The target is a BrnT family toxin from Gammaproteobacteria.

Target sequence: MPVLSLFGLIFEWHDDKFELVHKKRGITLDEVASVFFDSNSLEKEDFGAYSEQRTLIIGMSNQARLLVVVWTQRDETYRIITAFFPTKHQEREYAHARH

Starting minibinder: MSEEELRALFERAVERVERRASGTDAQIEGRKLVAVAEVAVDLSPRERRIFADLARERLGFTAEQFYGGLEGYQQVARARRRRQ

Structure prediction before any mutation:
Amino acid sequence: MPVLSLFGLIFEWHDDKFELVHKKRGITLDEVASVFFDSNSLEKEDFGAYSEQRTLIIGMSNQARLLVVVWTQRDETYRIITAFFPTKHQEREYAHARH
Amino acid sequence: MSEEELRALFERAVERVERRASGTDAQIEGRKLVAVAEVAVDLSPRERRIFADLARERLGFTAEQFYGGLEGYQQVARARRRRQ
């Protein structure tokens, strides 16, 4: 699993196959990492029944579009599980969140 | 700005994040990097060097991490303005 330092934070993809799927959506790890620097981003706990705690962030990327990123902390690393485009409901959640 | 004033500015940014701290350590540390970067975009290069020193001393970020975070913040801020 590649571990990359981006914008002063350390990231990794959860699965190499998953990275390939995300590249087909046109979403790179660089763009995903940039979402964490949106001061207007909305972070939520993902309350699904998982073996590990997951966090969801909705935010503006360095490509000027909103992304939903699902990630978990692994030591000092942001382990990216998946990333996708928000639903209209999620866009409204982002728009209504205050800085 | 004097070094004393810069320290106060830095500490206010960090305290804002700590007051609302919720989530994992990585979430909290990441928010602190974003918060000080947000302040630093309006600072001179000399003032940014002082902020980088404070980020190392107070938050444990290297200079490379501090300036990396500043770049990340600037990219997103520019992108947000272009979208509007």

All structures and binding changes here are computed predictions, not measurements.

Problem: Each step mutates the best design so far, called the parent. We begin with D to R at position 25, in the binder's second helix, where D25 makes a backbone hydrogen bond to target Q73. Is this likely to strengthen binding?

Solution: Yes, likely. R25 forms a salt bridge with target E76. Trading a negative charge for a positive one probably suits this acidic loop, which also holds D75. The variant becomes the parent.

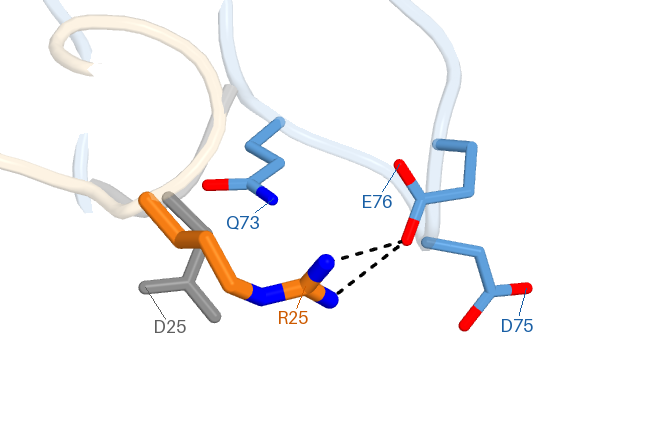
D to R at position 25, with the old side chain in gray, the new one in orange, and target Q73, D75 and E76 in blue. Here and below, any dashes link polar atoms that lie close in one sampled model; only those that persist from model to model count as bonds in the text.

Problem: Further along helix 2, binder E38 only grazes target S39. True or false: E to N at position 38 would favor binding.

Solution: False; predicted binding is far weaker. N38 still grazes S39, but binder T24, R25 and A26 lose their polar links to target Q73, E76 and Y78. The local contact doesn't explain this, though the glutamate may help hold the binder in shape.

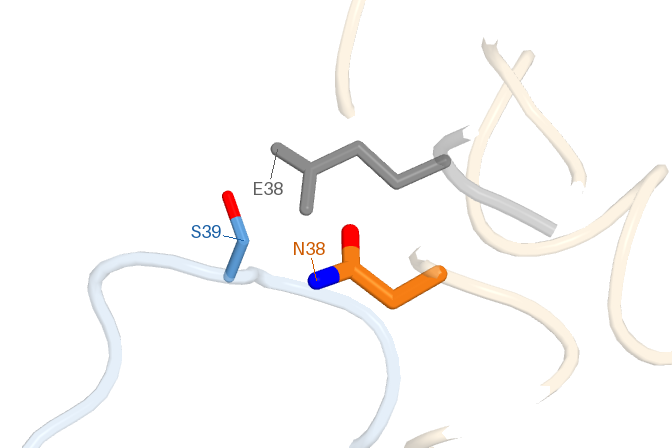
E to N at position 38, beside target S39.

Problem: Binder Y73, in helix 4, brushes against target F37 and S39. How would you tag Y to L at position 73: better, worse or tie?

Solution: Worse, by prediction. L73 packs against F37, but binder L33 loses its own contact with that ring, V76 leaves target M60, and T24 drops its hydrogen bond to target Q73. The local gain seems to come at the expense of the wider fit.

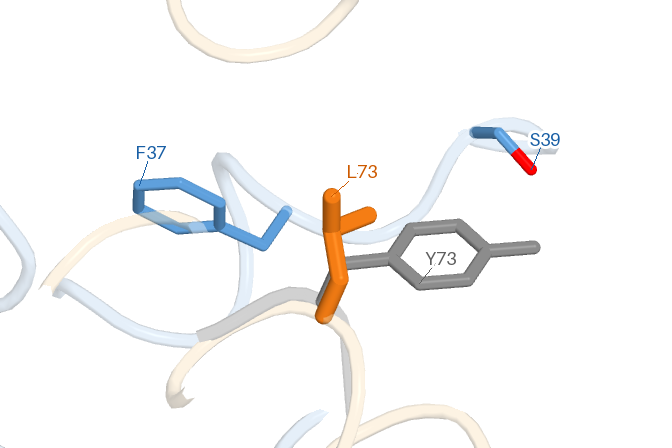
Y to L at position 73, with target F37 and S39.

Problem: Binder G23 sits in a loop, just within reach of target E45. Is G to H at position 23 likely to strengthen binding?

Solution: No, it is probably neutral. H23 makes only glancing contact with target E43, and the bridge from binder R25 to target E76 disappears. The histidine appears to find little to hold, and the parent keeps its glycine.

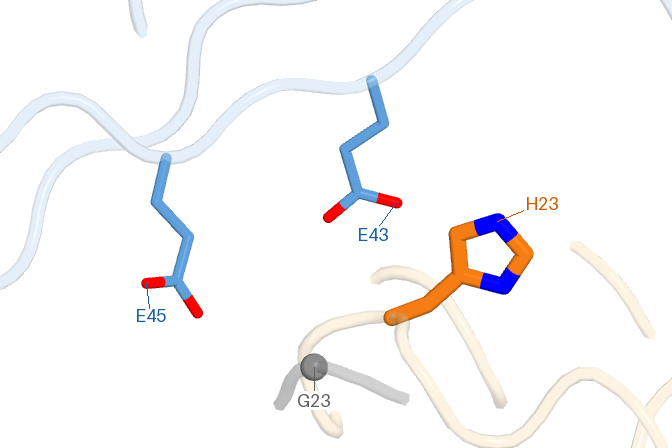
G to H at position 23, with target E43 and E45.

Problem: Binder R80, in helix 4, forms a salt bridge with target D38, rests against N40 and hydrogen bonds to Y94. True or false: R to W at position 80 would favor binding.

Solution: False; it is expected to weaken binding. W80 lies against target M60, Y94 and R98, but the salt bridge and hydrogen bond are gone. A broad aromatic surface apparently cannot make up for them.

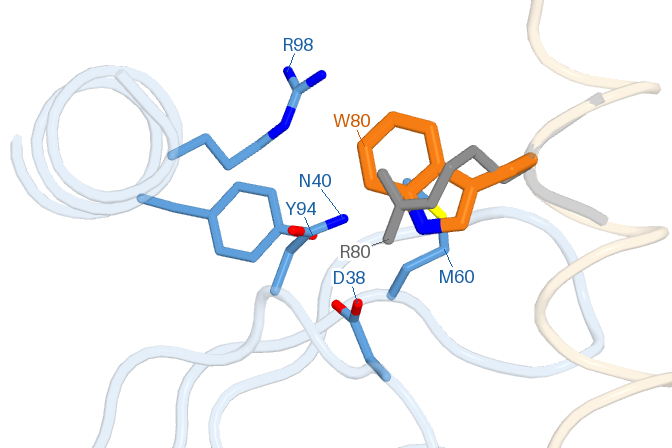
R to W at position 80, with target D38, N40, M60, Y94 and R98.

Problem: Near the end of helix 4, binder R82 skims target N62, Q63 and A64. Is R to E at position 82 better, worse or a tie?

Solution: A predicted tie. E82 has no lasting contact with the target, while binder Q27 picks up packing against target E43. Position 82 is probably too peripheral for its charge to matter much. The parent is unchanged.

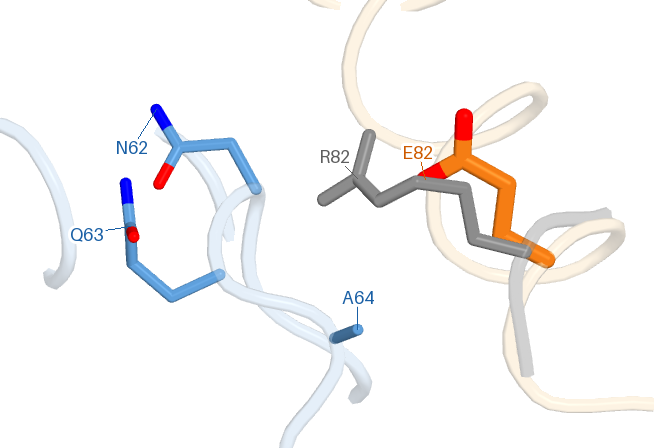
R to E at position 82, with target N62, Q63 and A64.

Problem: Binder A26, in helix 2, nestles against target Q73 and Y78 and hydrogen bonds to both through its backbone. Is A to S at position 26 likely to strengthen binding?

Solution: No, it probably makes little difference. S26 keeps hydrogen bonds to both and adds one to the backbone of target D75. However, it stops packing against Y78, and binder R25 loses its salt bridge. The gains and losses may cancel, and the serine is not kept.

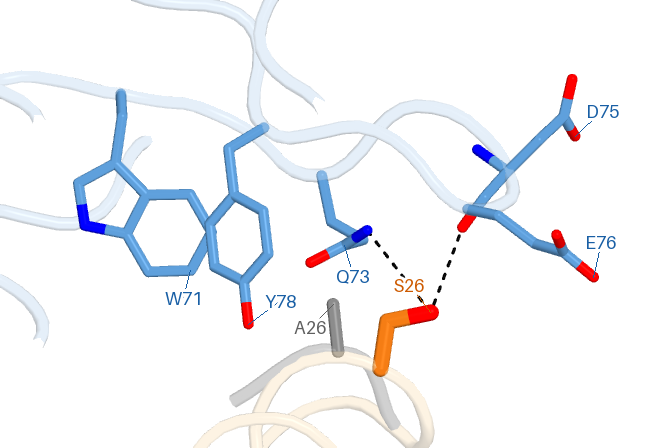
A to S at position 26, with target Q73, D75, E76 and Y78.

Problem: Binder G69, in helix 4, shares a backbone-to-backbone hydrogen bond with target F7. True or false: G to S at position 69 would favor binding.

Solution: False; modelled binding weakens. S69 keeps that bond, adds another to the F7 backbone and touches target F37. New packing appears elsewhere too, but binder T24, R25 and A26 lose polar links to target Q73, E76 and Y78. Where backbones come this close, even a small side chain may shift the whole binder.

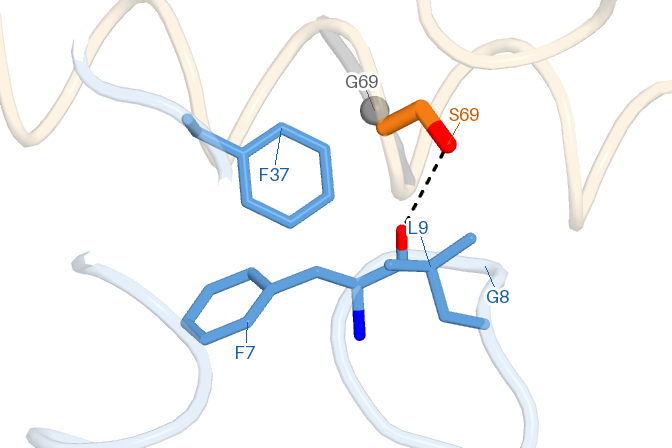
G to S at position 69, with target F7, G8, L9 and F37.

Problem: Binder F10 lies in helix 1 and has no consistent contact with the target. Which tag fits F to L at position 10: better, worse or tie?

Solution: Better, according to the prediction, so L10 joins R25 in the parent. The contacts don't explain the gain: L10 also stays clear of the target, and the bridge from R25 to target E76 is lost. Leucine may change how the binder's own helices settle together.

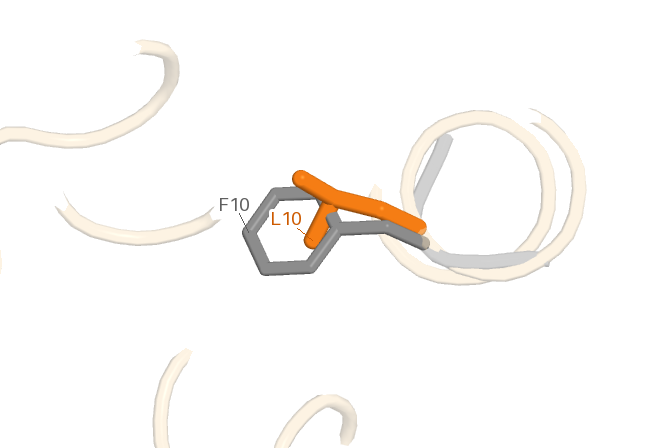
F to L at position 10, with no target residue close enough to show.

Problem: In this parent, binder R80 still pairs with target D38 and contacts N40 and Y94. Is R to Q at position 80 likely to strengthen binding?

Solution: No, it probably weakens it. Q80 hydrogen bonds to D38 and packs against target M60, which binder V76 no longer does. A neutral hydrogen bond seems to be only a partial substitute for the charge pair.

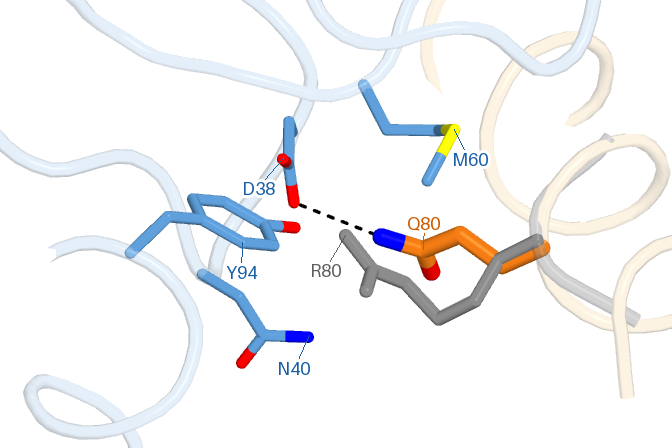
R to Q at position 80, with target D38, N40, M60 and Y94.

Problem: Asparagine offers the same amide on a shorter side chain. True or false: R to N at position 80, replacing the arginine that reaches target D38, N40 and Y94, would favor binding.

Solution: False; computed binding falls sharply. N80 is left with only packing against target M60. It is probably too short to reach D38 as glutamine does, and too small to offer tryptophan's broad contact.

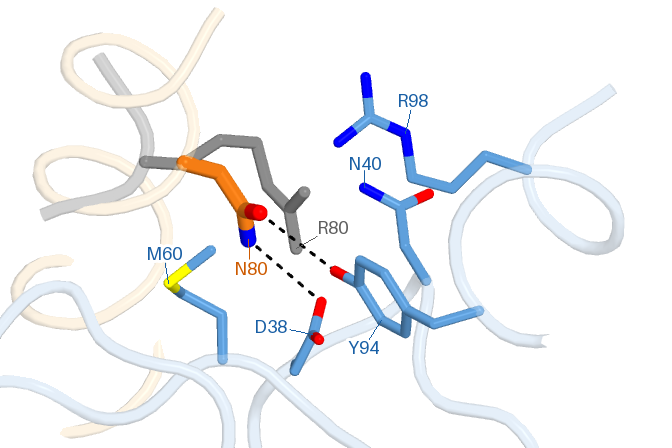
R to N at position 80, with target D38, N40, M60 and Y94.

Problem: Binder G72, in helix 4, lightly touches target F7 and F37. Would you call G to A at position 72 better, worse or a tie?

Solution: Worse, in the prediction. A72 packs against both rings, and binder R80 gains contact with target M60, so the contacts offer no clear cause. Perhaps the added methyl group keeps the helix from seating as closely.

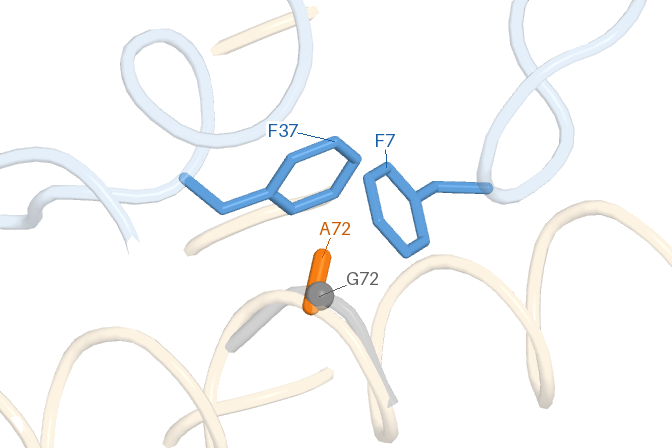
G to A at position 72, with target F7 and F37.

Problem: Back in helix 2, binder E38 has just its faint contact with target S39. Is E to R at position 38 likely to strengthen binding?

Solution: No, it probably weakens it a great deal. R38 finds no stable partner on the target, binder V34 comes away from target S39, and binder L33 gains contact with target G8. Since neutral and positive replacements both fare badly, the negative charge may matter, possibly within the binder itself.

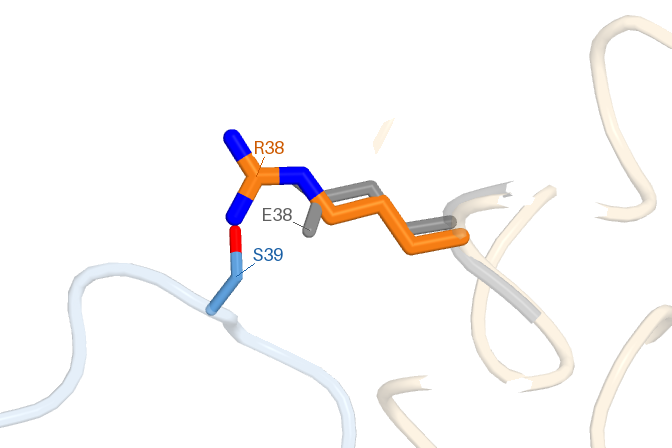
E to R at position 38, beside target S39.

Problem: Binder R80 presents a positive charge to target D38 while also touching N40 and Y94. True or false: R to E at position 80 would favor binding.

Solution: False; binding is predicted to be much weaker. E80 packs against target M60 but places its negative charge close to D38, probably turning an attraction into a repulsion.

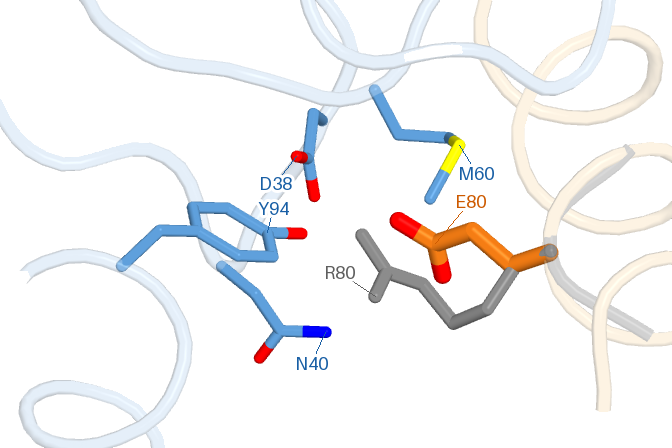
R to E at position 80, with target D38, N40, M60 and Y94.

Problem: Binder G30, in helix 2, scarcely reaches target Y78. How would you tag G to W at position 30: better, worse or tie?

Solution: A tie in predicted binding. W30 hydrogen bonds to the backbone of target F36 and packs against F36, E43, I57, W71 and Y78. There seems to be room for the ring, but the cost of fitting it in may offset the new contacts. The parent keeps G30.

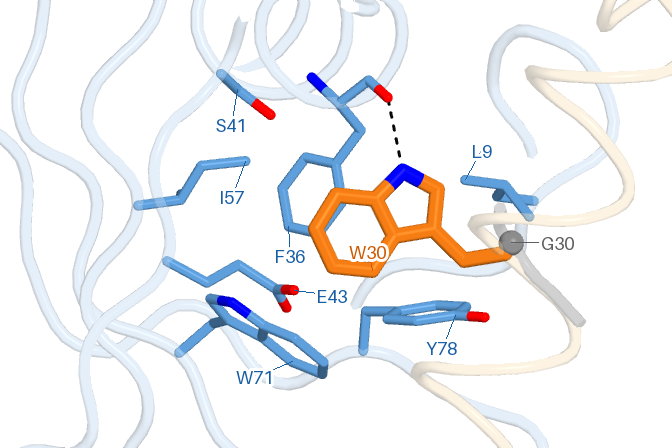
G to W at position 30, with target F36, E43, I57, W71 and Y78.

Problem: Binder A79, in helix 4, rests against target N62 and A64. Is A to V at position 79 likely to strengthen binding?

Solution: No, a large loss is predicted. V79 keeps both contacts and adds target M60, while binder V76 loses M60 and binder R80 gains a hydrogen bond to target S39. Branched valine may crowd a spot sized for alanine, and it is also less comfortable in a helix.

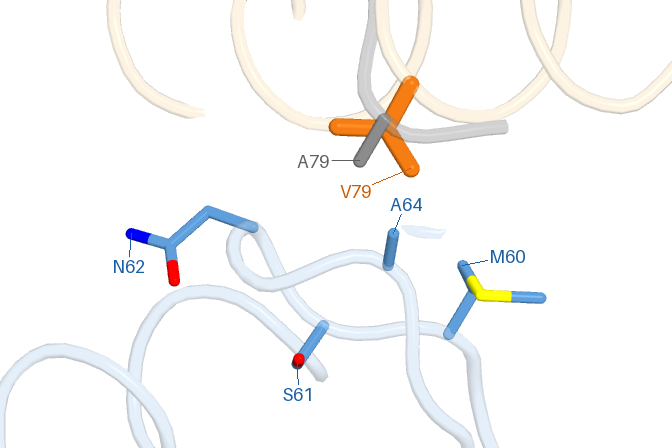
A to V at position 79, with target M60, S61, N62 and A64.

Problem: Binder R31, in helix 2, forms a salt bridge with target E43. True or false: R to I at position 31 would favor binding.

Solution: False; it is expected to strongly disfavor binding. The variant cannot be placed reliably on the target, so its contacts are unknown. Isoleucine cannot pair with E43, which suggests that the salt bridge helps anchor helix 2.

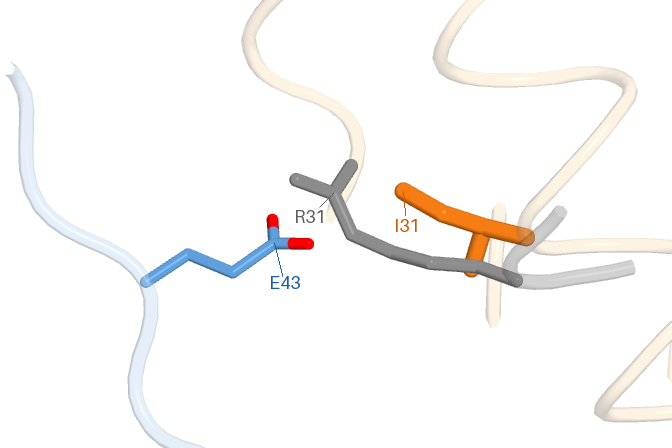
R to I at position 31, overlaid on the parent's pose beside target E43.

Problem: In the current parent, binder A26 packs against target Q73 and Y78, with a backbone hydrogen bond to Y78. Is A to L at position 26 better, worse or a tie?

Solution: Better, by prediction, and the mutation is kept. L26 makes backbone hydrogen bonds to both Q73 and Y78 and extends its packing to target T77. Binder R25 regains its bridge to target E76, although binder E29 now brings a like charge near that residue. Leucine probably helps by covering more of the target's strands, which serine does not do.

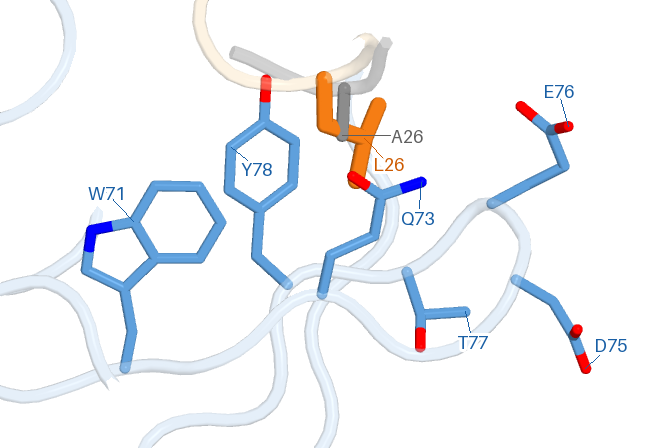
A to L at position 26, with target Q73, E76, T77 and Y78.

The best design of the series combines F to L at position 10, D to R at position 25 and A to L at position 26. It is predicted to bind far better than the start, and its interface is modelled with confidence.

Final sequence: MSEEELRALLERAVERVERRASGTRLQIEGRKLVAVAEVAVDLSPRERRIFADLARERLGFTAEQFYGGLEGYQQVARARRRRQ

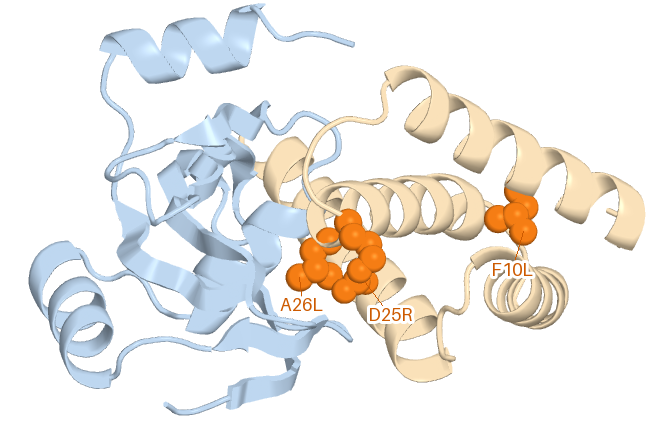
The final complex, with the target in pale blue, the binder in pale orange and the side chains that differ from the start as orange spheres.

So what does this target want? The predictions favor a binder that grips with helices 2 and 4 and offers arginines to the target's acidic residues. Binder R31 pairs with target E43 and binder R80 with target D38, and every replacement tried at either position weakens predicted binding. Arginine is also preferred to aspartate at position 25, though its bridge to target E76 comes and goes and appears dispensable.

For packing, the predictions favor leucine at binder position 26, against target Q73, T77 and Y78, and at position 10, away from the interface. Binder L33, V34 and V76 form a hydrophobic cluster around target F37, although no step tests them directly. Helix 4 does best with small residues at its close approaches: glycine at 69 and 72, near target F7, and alanine at 79, against target N62 and A64.

The predictions argue against enlarging those small residues, placing an acid opposite target D38, or assuming that binder E38 and Y73 are free to change because they hardly touch the target. Positions 23, 30 and 82 tolerate the mutations tried but gain nothing from them. On this surface, added contacts alone do not ensure better predicted binding, and the favored designs keep the charge pairs at 31 and 80 and the close fit of helix 4.